# A nanobody against a putative Bacillales transposase

The target was a putative transposase from Bacillales, possibly just one domain of the full protein. Its site was a largely helical surface with exposed tryptophans, bordered by charged residues and a loop.

Target sequence: MYGYKLLAECLWNQYRLKLNHKKSYRLCKALDILQPQRQKRFKHPRKLPENRVITGPNQLWQMDIKYGYVAGRDRHFFVLSIIDVFTRVIVGYYRGSSCEAKHVCQTLWRAISSHSKAQDELPVVRTDNGPQFVSHLFGDMCESWEITHERIPPRTPDLNAFIESFHSLLERDVFGKEEFSTFEEAYAAVDQYMDFYNNRRMHTSLRKMPPVKFSEWVMSLDDRSKFFWPRKNVK

Starting nanobody (VHH): QVQLAESGGGLVQPGGSLRLSCSASGGNVVFHNEGWYRQAPGKQRELVASIDVFDEDDTNYADSVKGRFTISRDNVEKRVYLEMNNLKPEDTAVYYCNAATIKRDYWGQGTQVTVSS

Computed backbone of the complex, before any changes:
């Protein structure tokens, strides 16, 4: 016999309350909900990366957070970056002294609003398992907005290789080149580099074009299949 | 199912003040934008004020209410407020709470605000 049946007998014996076993069960369930401390919500299930062929912009975005350092404050700062796998364009970024799930959500919203309007399908967003990306807020947002969120398995950085490669450039070309005295200096350097990277930095892998120019050029072609990712090697 | 509920409407004299409140129930839906619209008799529904859910300083106001109305959000209680000061007869309308995801807008049933001597 389970606790709700004993509860029904106890209420009858002590308080002369008549409850059938179904009502006793419902009462025990309601009291548990009302009495205990707030129960911890289950985390959103992980969706593993699918094998995908990327045929154009705004199909797969990779996202990650990189730390910088402000020597004059002896404090780290954060850069969240979102890269389009097809064009290598940085479609959105955030920089600040903290990077919470709300900053990730805002940055992703702004990127989608700028790059994916009027489409029925939104980009798939791929991340690692960082605390912001496994948060209830970020998971609730992806569910609410019908965004497919893929999380890479542990120790598989090649599944997020495009954003990792960009952050290596950011480290080499910005963070490794100077010491920052203030957050304002660091943020300005990041902002200037994002504009330079997208609009002026030439990439041999992008036909010696910056990402934004490559994006315009590749979409003007009649046949883009040579630029699908992953590229196929023909025997 | 998401439901929005407004409160705080009523009758007030010109120059008076009211505070509207809106709450959401029915799940863990994440909005990017929340706001207030109003509709006077014989007119189309118009934006009064809006606020970015992720950046409370990112607000937008109709010209007719700037300096008199203030939108704000309580992130803990997940409520949005409209503080209405120096009310005028032309502010008389049904006020609707709005909240938006990328996919759709959600609307409350409306609360009447009447400014009359």
């Amino acid at each position: 016999m389970y606790g709700y049946k004993l509860l029904a007998e106890c209420l009858w014996n002590q308080y002369r309350l008549k409850l059938n076993h179904k009502k006793s069960y419902r009462l025990c369930k309601a009291l548990d909900i009302l009495q205990p401390q707030r129960q911890k919500r289950f985390k959103h299930p992980r969706k593993l990366p699918e094998n995908r062929v990327i045929t154009g912009p705004n199909q797969l975005w990779q996202m990650d957070i990189k730390y910088g350092y402000v020597a004059g404050r002896d404090r780290h700062f954060f850069v969240l970056s979102i890269i389009d796998v097809f064009t290598r364009v940085i479609v959105g970024y955030y920089r600040g002294s903290s990077c919470e799930a709300k900053h990730v959500c805002q940055t992703l919203w702004r990127a989608i609003s700028s790059h994916s309007k009027a489409q029925d399908e939104l980009p798939v967003v791929r991340t690692d398992n960082g605390p912001q990306f496994v948060s209830h807020l970020f998971g609730d947002m992806c569910e609410s907005w019908e965004i497919t969120h893929e999380r890479i398995p542990p120790r598989t950085p090649d599944l997020n290789a495009f954003i990792e490669s960009f952050h290596s450039l950011l480290e080499r070309d910005v963070f490794g080149k100077e010491e920052f005295s203030t957050f304002e200096e660091a943020y300005a350097a990041v902002d200037q580099y994002m504009d330079f990277y997208n609009n002026r930095r030439m990439h041999t892998s992008l036909r010696k074009m910056p990402p934004v120019k490559f994006s315009e050029w590749v979409m003007s072609l009649d046949d883009r299949s040579k630029f699908f990712w992953p590229r196929k090697n023909v025997k | 199912q998401v439901q929005l509920a407004e409160s705080g409407g009523g009758l007030v004299q010109p120059g008076g003040s009211l505070r509207l409140s809106c709450s959401a129930s029915g799940g863990n839906v994440v909005f990017h934008n929340e706001g207030w619209y109003r509709q006077a008799p014989g007119k189309q529904r118009e934006l009064v004020a809006s606020i970015d859910v992720f950046d409370e300083d990112d607000t937008n106001y109709a010209d007719s209410v700037k300096g008199r109305f203030t939108i704000s959000r309580d992130n803990v209680e997940k409520r949005v407020y409209l503080e209405m000061n120096n009310l005028k007869p032309e502010d008389t309308a049904v006020y609707y709470c709005n909240a938006a995801t990328i996919k759709r807008d959600y609307w409350g049933q409306g609360t009447q605000v009447t400014v009359s001597s």

Residues were numbered sequentially along each chain, without an antibody numbering scheme. Every structure and every effect on binding came from computational prediction, and none was measured.

At the start, binder V30 and H32 in CDR1, F54 in CDR2, and T101, I102 and K103 in CDR3 all contacted target W145. Each mutant was built from, and compared with, the best design so far, called the baseline.

## CDR3 and the surface around target W145

H32Y/K103R, within the binding region, was predicted to favor binding and became the baseline. Binder Y32 lay against target W109 and W145, as the histidine had. Where K103 had simply rested on target W145 and E146, R103 formed a salt bridge with E146, reached L122, and hydrogen-bonded to the backbone of A118, W145 and E146. Arginine's several donor groups plausibly suited these backbone carbonyls, although neither substitution was tested alone. Binder D52 also gained a salt bridge to target R110.

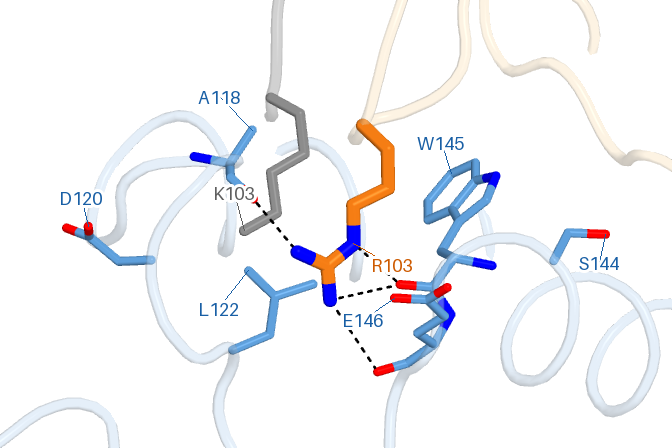
Binder K103R, with the old side chain in gray, the new one in orange, and target residues including A118, L122, W145 and E146 in blue. Here and below, any dashes link polar atoms that lie close in one sampled model; the discussion ignores those that don't recur across predictions.

In comparison to the baseline, the mutant carrying D52Q/I102T showed a large predicted loss of affinity and was dropped. Binder D52 had hydrogen-bonded to target Q106 and paired with R110, whereas neutral Q52 only grazed W109. Binder T102 kept target W145 but lost I112. Either the missing charge or the smaller, more polar side chain in a hydrophobic patch could have been responsible.

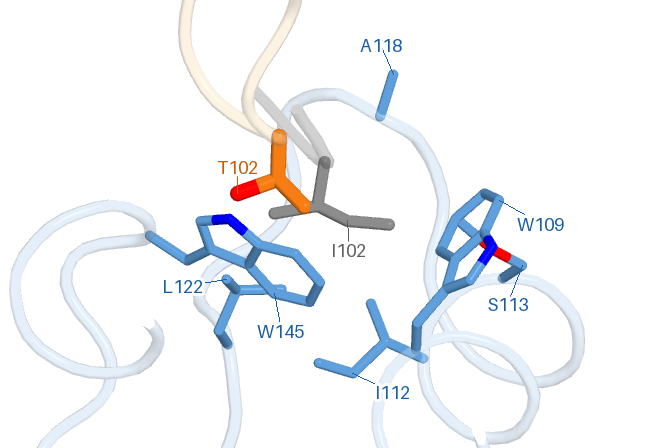
Binder I102T among target W109, I112, L122 and W145.

My read on E56D/T101I was a probable gain in predicted affinity, and both substitutions were carried forward. Binder position 56 had no steady target contact before or after. Position 101 stayed on target W145, where isoleucine presumably offered the indole ring a better nonpolar partner than threonine. Nearby, binder F54 regained target W145 and binder I102 regained target W109 and L122, although R103 gave up some contacts.

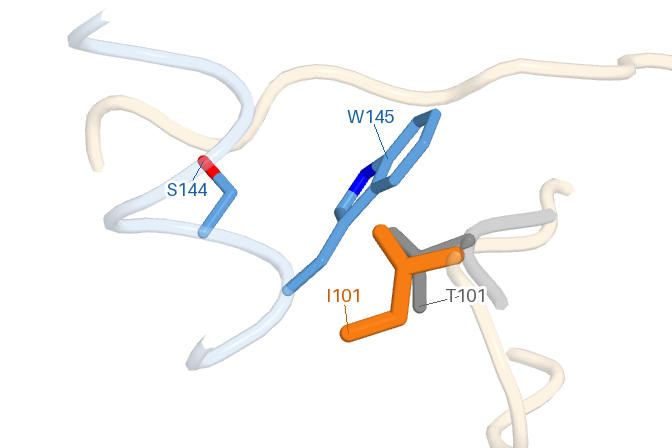
Binder T101I beside target S144 and W145.

## CDR2 and its neighboring loops

F54W/D55L was predicted to strongly disfavor binding, so the baseline stood. Binder F54 had spanned target K102, C105, Q106, W109 and W145. The bulkier W54 lost K102 and W145 while adding a backbone hydrogen bond to Q106. Binder position 55 made only glancing contact in either form, but D52 and D58 both lost their salt bridges to target R110, suggesting that CDR2 had settled differently.

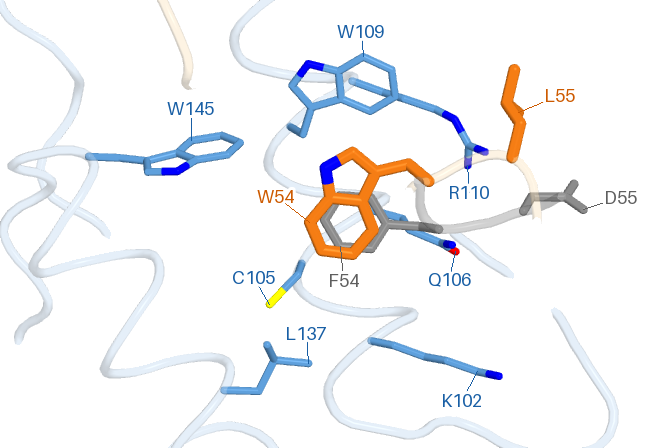
Binder F54W/D55L with target K102, C105, Q106, W109, R110 and W145.

Relative to the baseline, D58I/R103H showed a loss of computed affinity and was set aside. Binder I58 could not replace the aspartate's salt bridge to target R110. In this baseline, binder R103 hydrogen-bonded to target S116 and the backbone of K117 and D120, and lay against A118 and L122. H103 retained only A118, probably because histidine was too short to bridge the loop.

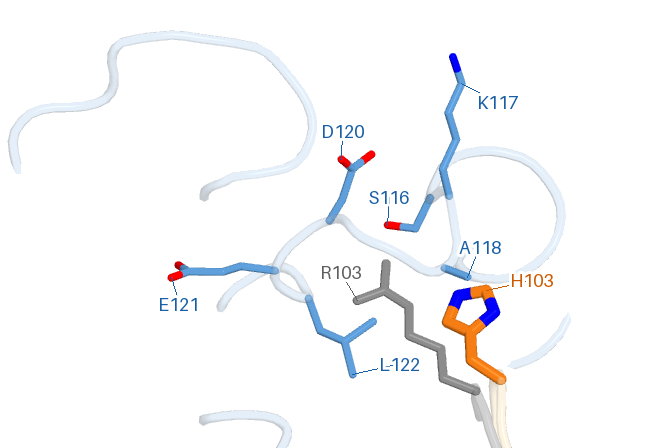
Binder R103H at the target loop containing S116, K117, A118, D120 and L122.

For V30A/D52G, the prediction pointed to a large loss in affinity, and neither substitution was kept. Binder V30 had nestled against target L137, D140 and M141, while D52 had engaged target Q106 and R110. The mutant could not be placed reliably, so its contacts were unknown. Trimming both side chains may have removed support from two loops at once.

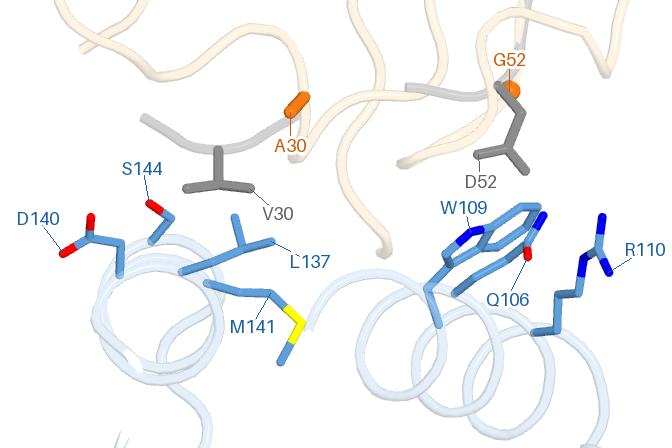
Binder V30A/D52G laid onto the earlier design's pose, near target Q106, R110, L137, D140 and M141.

V30Y/D52N strongly disfavored modelled binding and was also discarded. Binder Y30 gained a hydrogen bond to target D140 but lost valine's packing with L137 and M141. Binder N52, similar to aspartate in size but uncharged, lost the bonds to target Q106 and R110. The new polar contact apparently did not repay these losses.

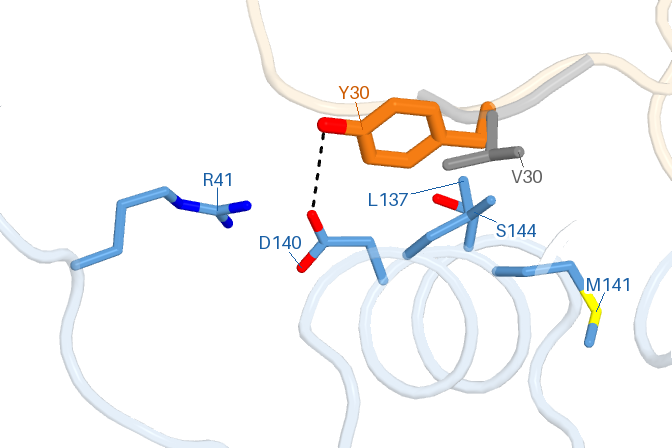
Binder V30Y near target L137, D140, M141 and S144.

## Around target W109

Compared with the baseline, the binder carrying D57S/I102P showed a predicted gain in affinity and replaced it. Neither residue at binder position 57 made steady target contact. P102 kept target W109, L122 and W145 but lost I112, and binder R103 added a hydrogen bond to the backbone of target A118. Proline may have held CDR3 in a useful shape. The contacts alone did not explain the gain, especially as binder D52 lost its salt bridge and F54 lost target W109.

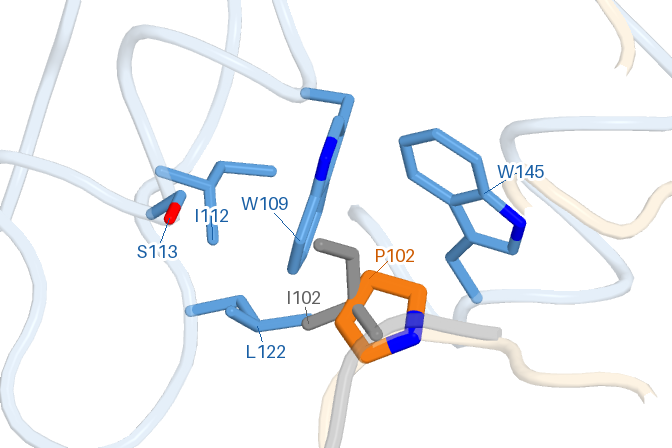
Binder I102P among target W109, I112, L122 and W145.

I read Y32W/F54L as a probable large loss in modelled affinity, leaving the baseline unchanged. Binder W32 touched the same target tryptophans as Y32. L54, however, held only target Q106, giving up K102, C105 and W145. Together with the earlier tryptophan mutant, this suggested that phenylalanine's size and flat ring fitted here, though both mutants carried a second substitution.

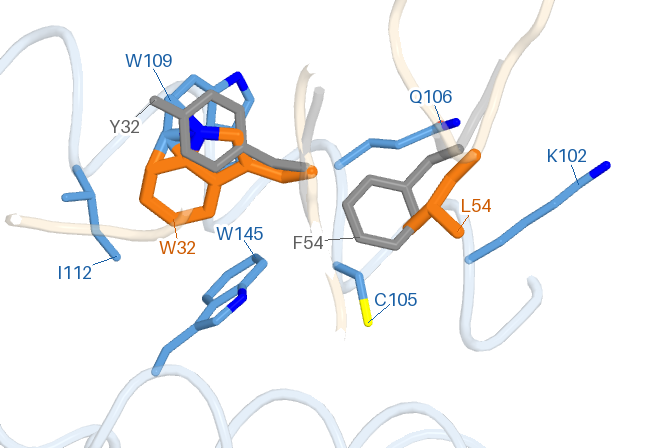
Binder Y32W/F54L with target K102, C105, Q106, W109 and W145.

## CDR1 and the adjoining contacts

V30S/I101V was predicted to weigh heavily against binding and was not retained. Binder S30 preserved the backbone hydrogen bonds to target S144 and W145 and the contact with M141, but lost L137 and D140. Binder V101 still touched target W145. Both substitutions reduced nonpolar surface, a plausible source of the loss.

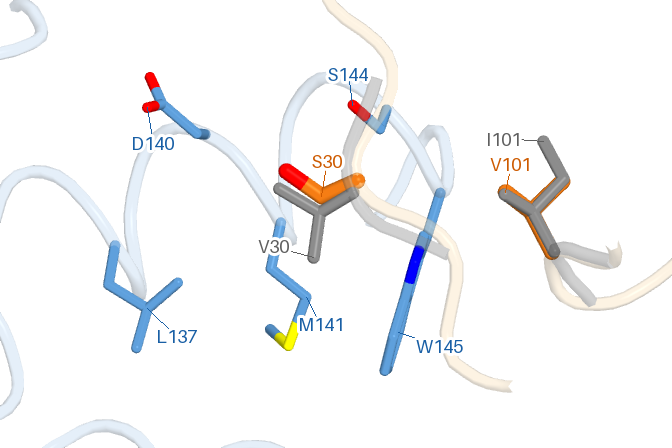
Binder V30S/I101V beside target L137, D140, M141, S144 and W145.

Against the baseline, V30T/Y32F showed lower expected affinity and was dropped. Although threonine resembles valine in shape, binder T30 also lost target L137 and D140, hinting that a hydroxyl was unwelcome here. Binder F32 kept both target tryptophans, while P102 lost target W109. Binder D52 gained contacts, including its salt bridge to target R110, without rescuing the mutant.

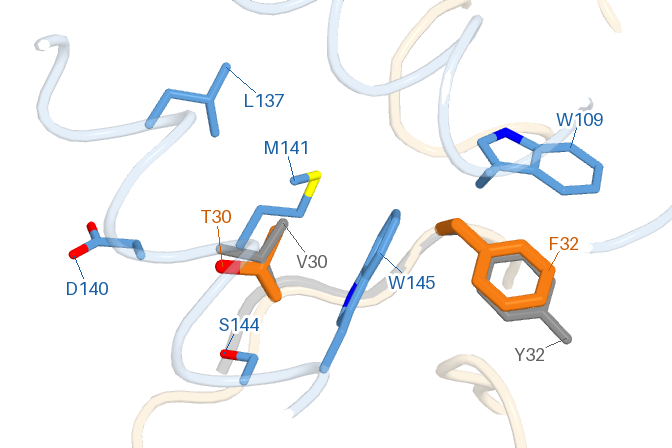
Binder V30T/Y32F with target W109, L137, D140, M141 and W145.

My reading of Y32L/D55N was a probable steep fall in predicted affinity, so the baseline held. Binder L32 still met target W109 and W145, and N55 brushed target Q106 as D55 had. Elsewhere, binder F54 traded target W145 for L137, and binder D58 lost its salt bridge to target R110. Removing an aromatic ring beside the tryptophans, or negative charge near R110, may have mattered.

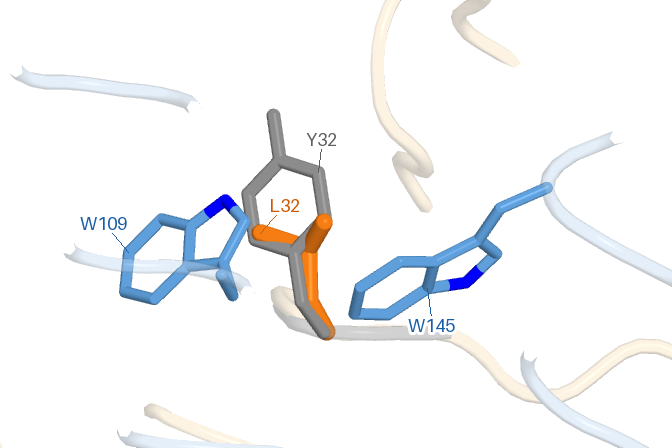
Binder Y32L beside target W109 and W145.

V30W/F54E was computed to strongly disfavor binding and was rejected. No dependable pose emerged, so new contacts could not be assigned. Tryptophan may have crowded valine's place against target L137 and M141, while glutamate put a charge where the phenyl ring had met target C105 and W145.

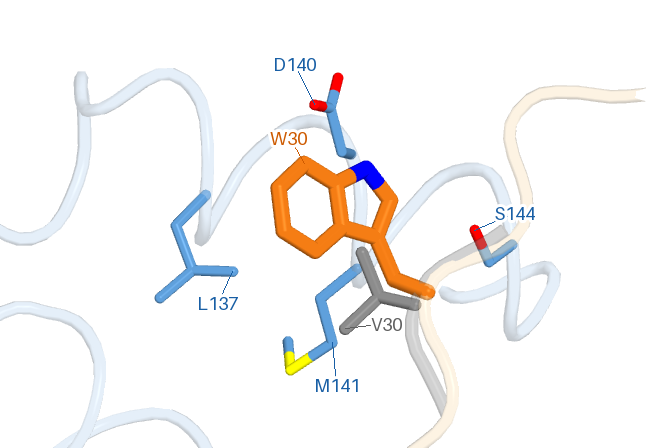
Binder V30W laid onto the earlier design's pose, with target L137, D140, M141 and S144.

In comparison to the baseline, V29D/P102I showed a large predicted loss of affinity and was not adopted. Binder D29 hydrogen-bonded to target S144, which valine had only skimmed, and the restored I102 recovered target I112. Meanwhile, binder V30 lost target L137, and binder R103 lost its bond to the backbone of target A118. These mixed changes did not account for so large a fall; desolvating the aspartate or losing proline's rigidity might have contributed.

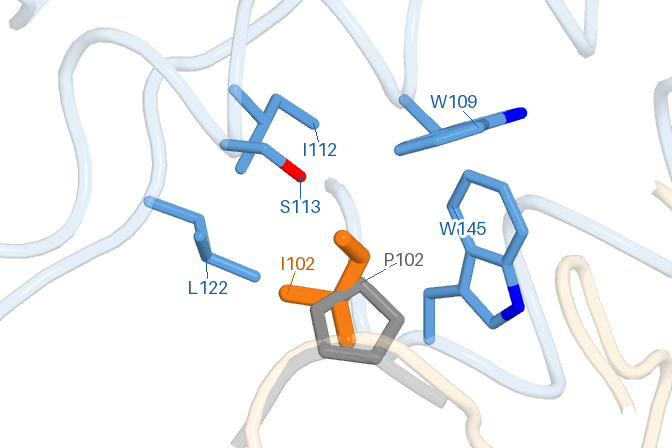
Binder P102I among target W109, I112, L122 and W145.

## The whole interface

The best design was the D57S/I102P mutant, which carried H32Y/E56D/D57S/T101I/I102P/K103R in all. Its interface was confidently modelled, and its predicted binding was far better than that of the starting nanobody.

Final sequence: QVQLAESGGGLVQPGGSLRLSCSASGGNVVFYNEGWYRQAPGKQRELVASIDVFDDSDTNYADSVKGRFTISRDNVEKRVYLEMNNLKPEDTAVYYCNAAIPRRDYWGQGTQVTVSS

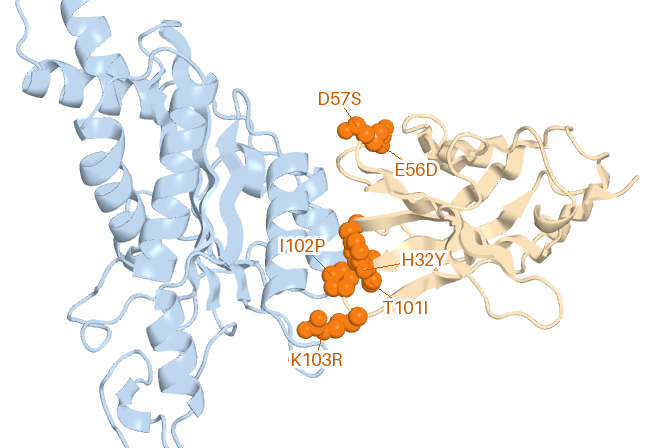
The final complex, with the target in pale blue, the binder in pale orange, and side chains that differ from the start as orange spheres.

The predictions favored a binder that surrounded target W145 and neighboring W109 with well-fitted, largely nonpolar side chains: tyrosine at 32, phenylalanine at 54, isoleucine at 101 and proline at 102. At binder position 30 they favored compact, hydrophobic valine against target L137 and M141. Around this core, they favored a long hydrogen-bond donor, binder R103, for the target's S116 to L122 loop, and acidic binder D52 and D58 facing target Q106 and R110. Binder N28 and R104 completed the rim at target D140 and E146, respectively.

Because substitutions came in pairs, these single-position preferences remained inferences. The predictions argued against smaller, polar or bulky replacements for binder V30, against replacing F54, against neutralizing D52 or D58, and against shortening R103. An added hydrogen bond did not rescue any mutant that had also lost the packing of binder position 30 against target L137.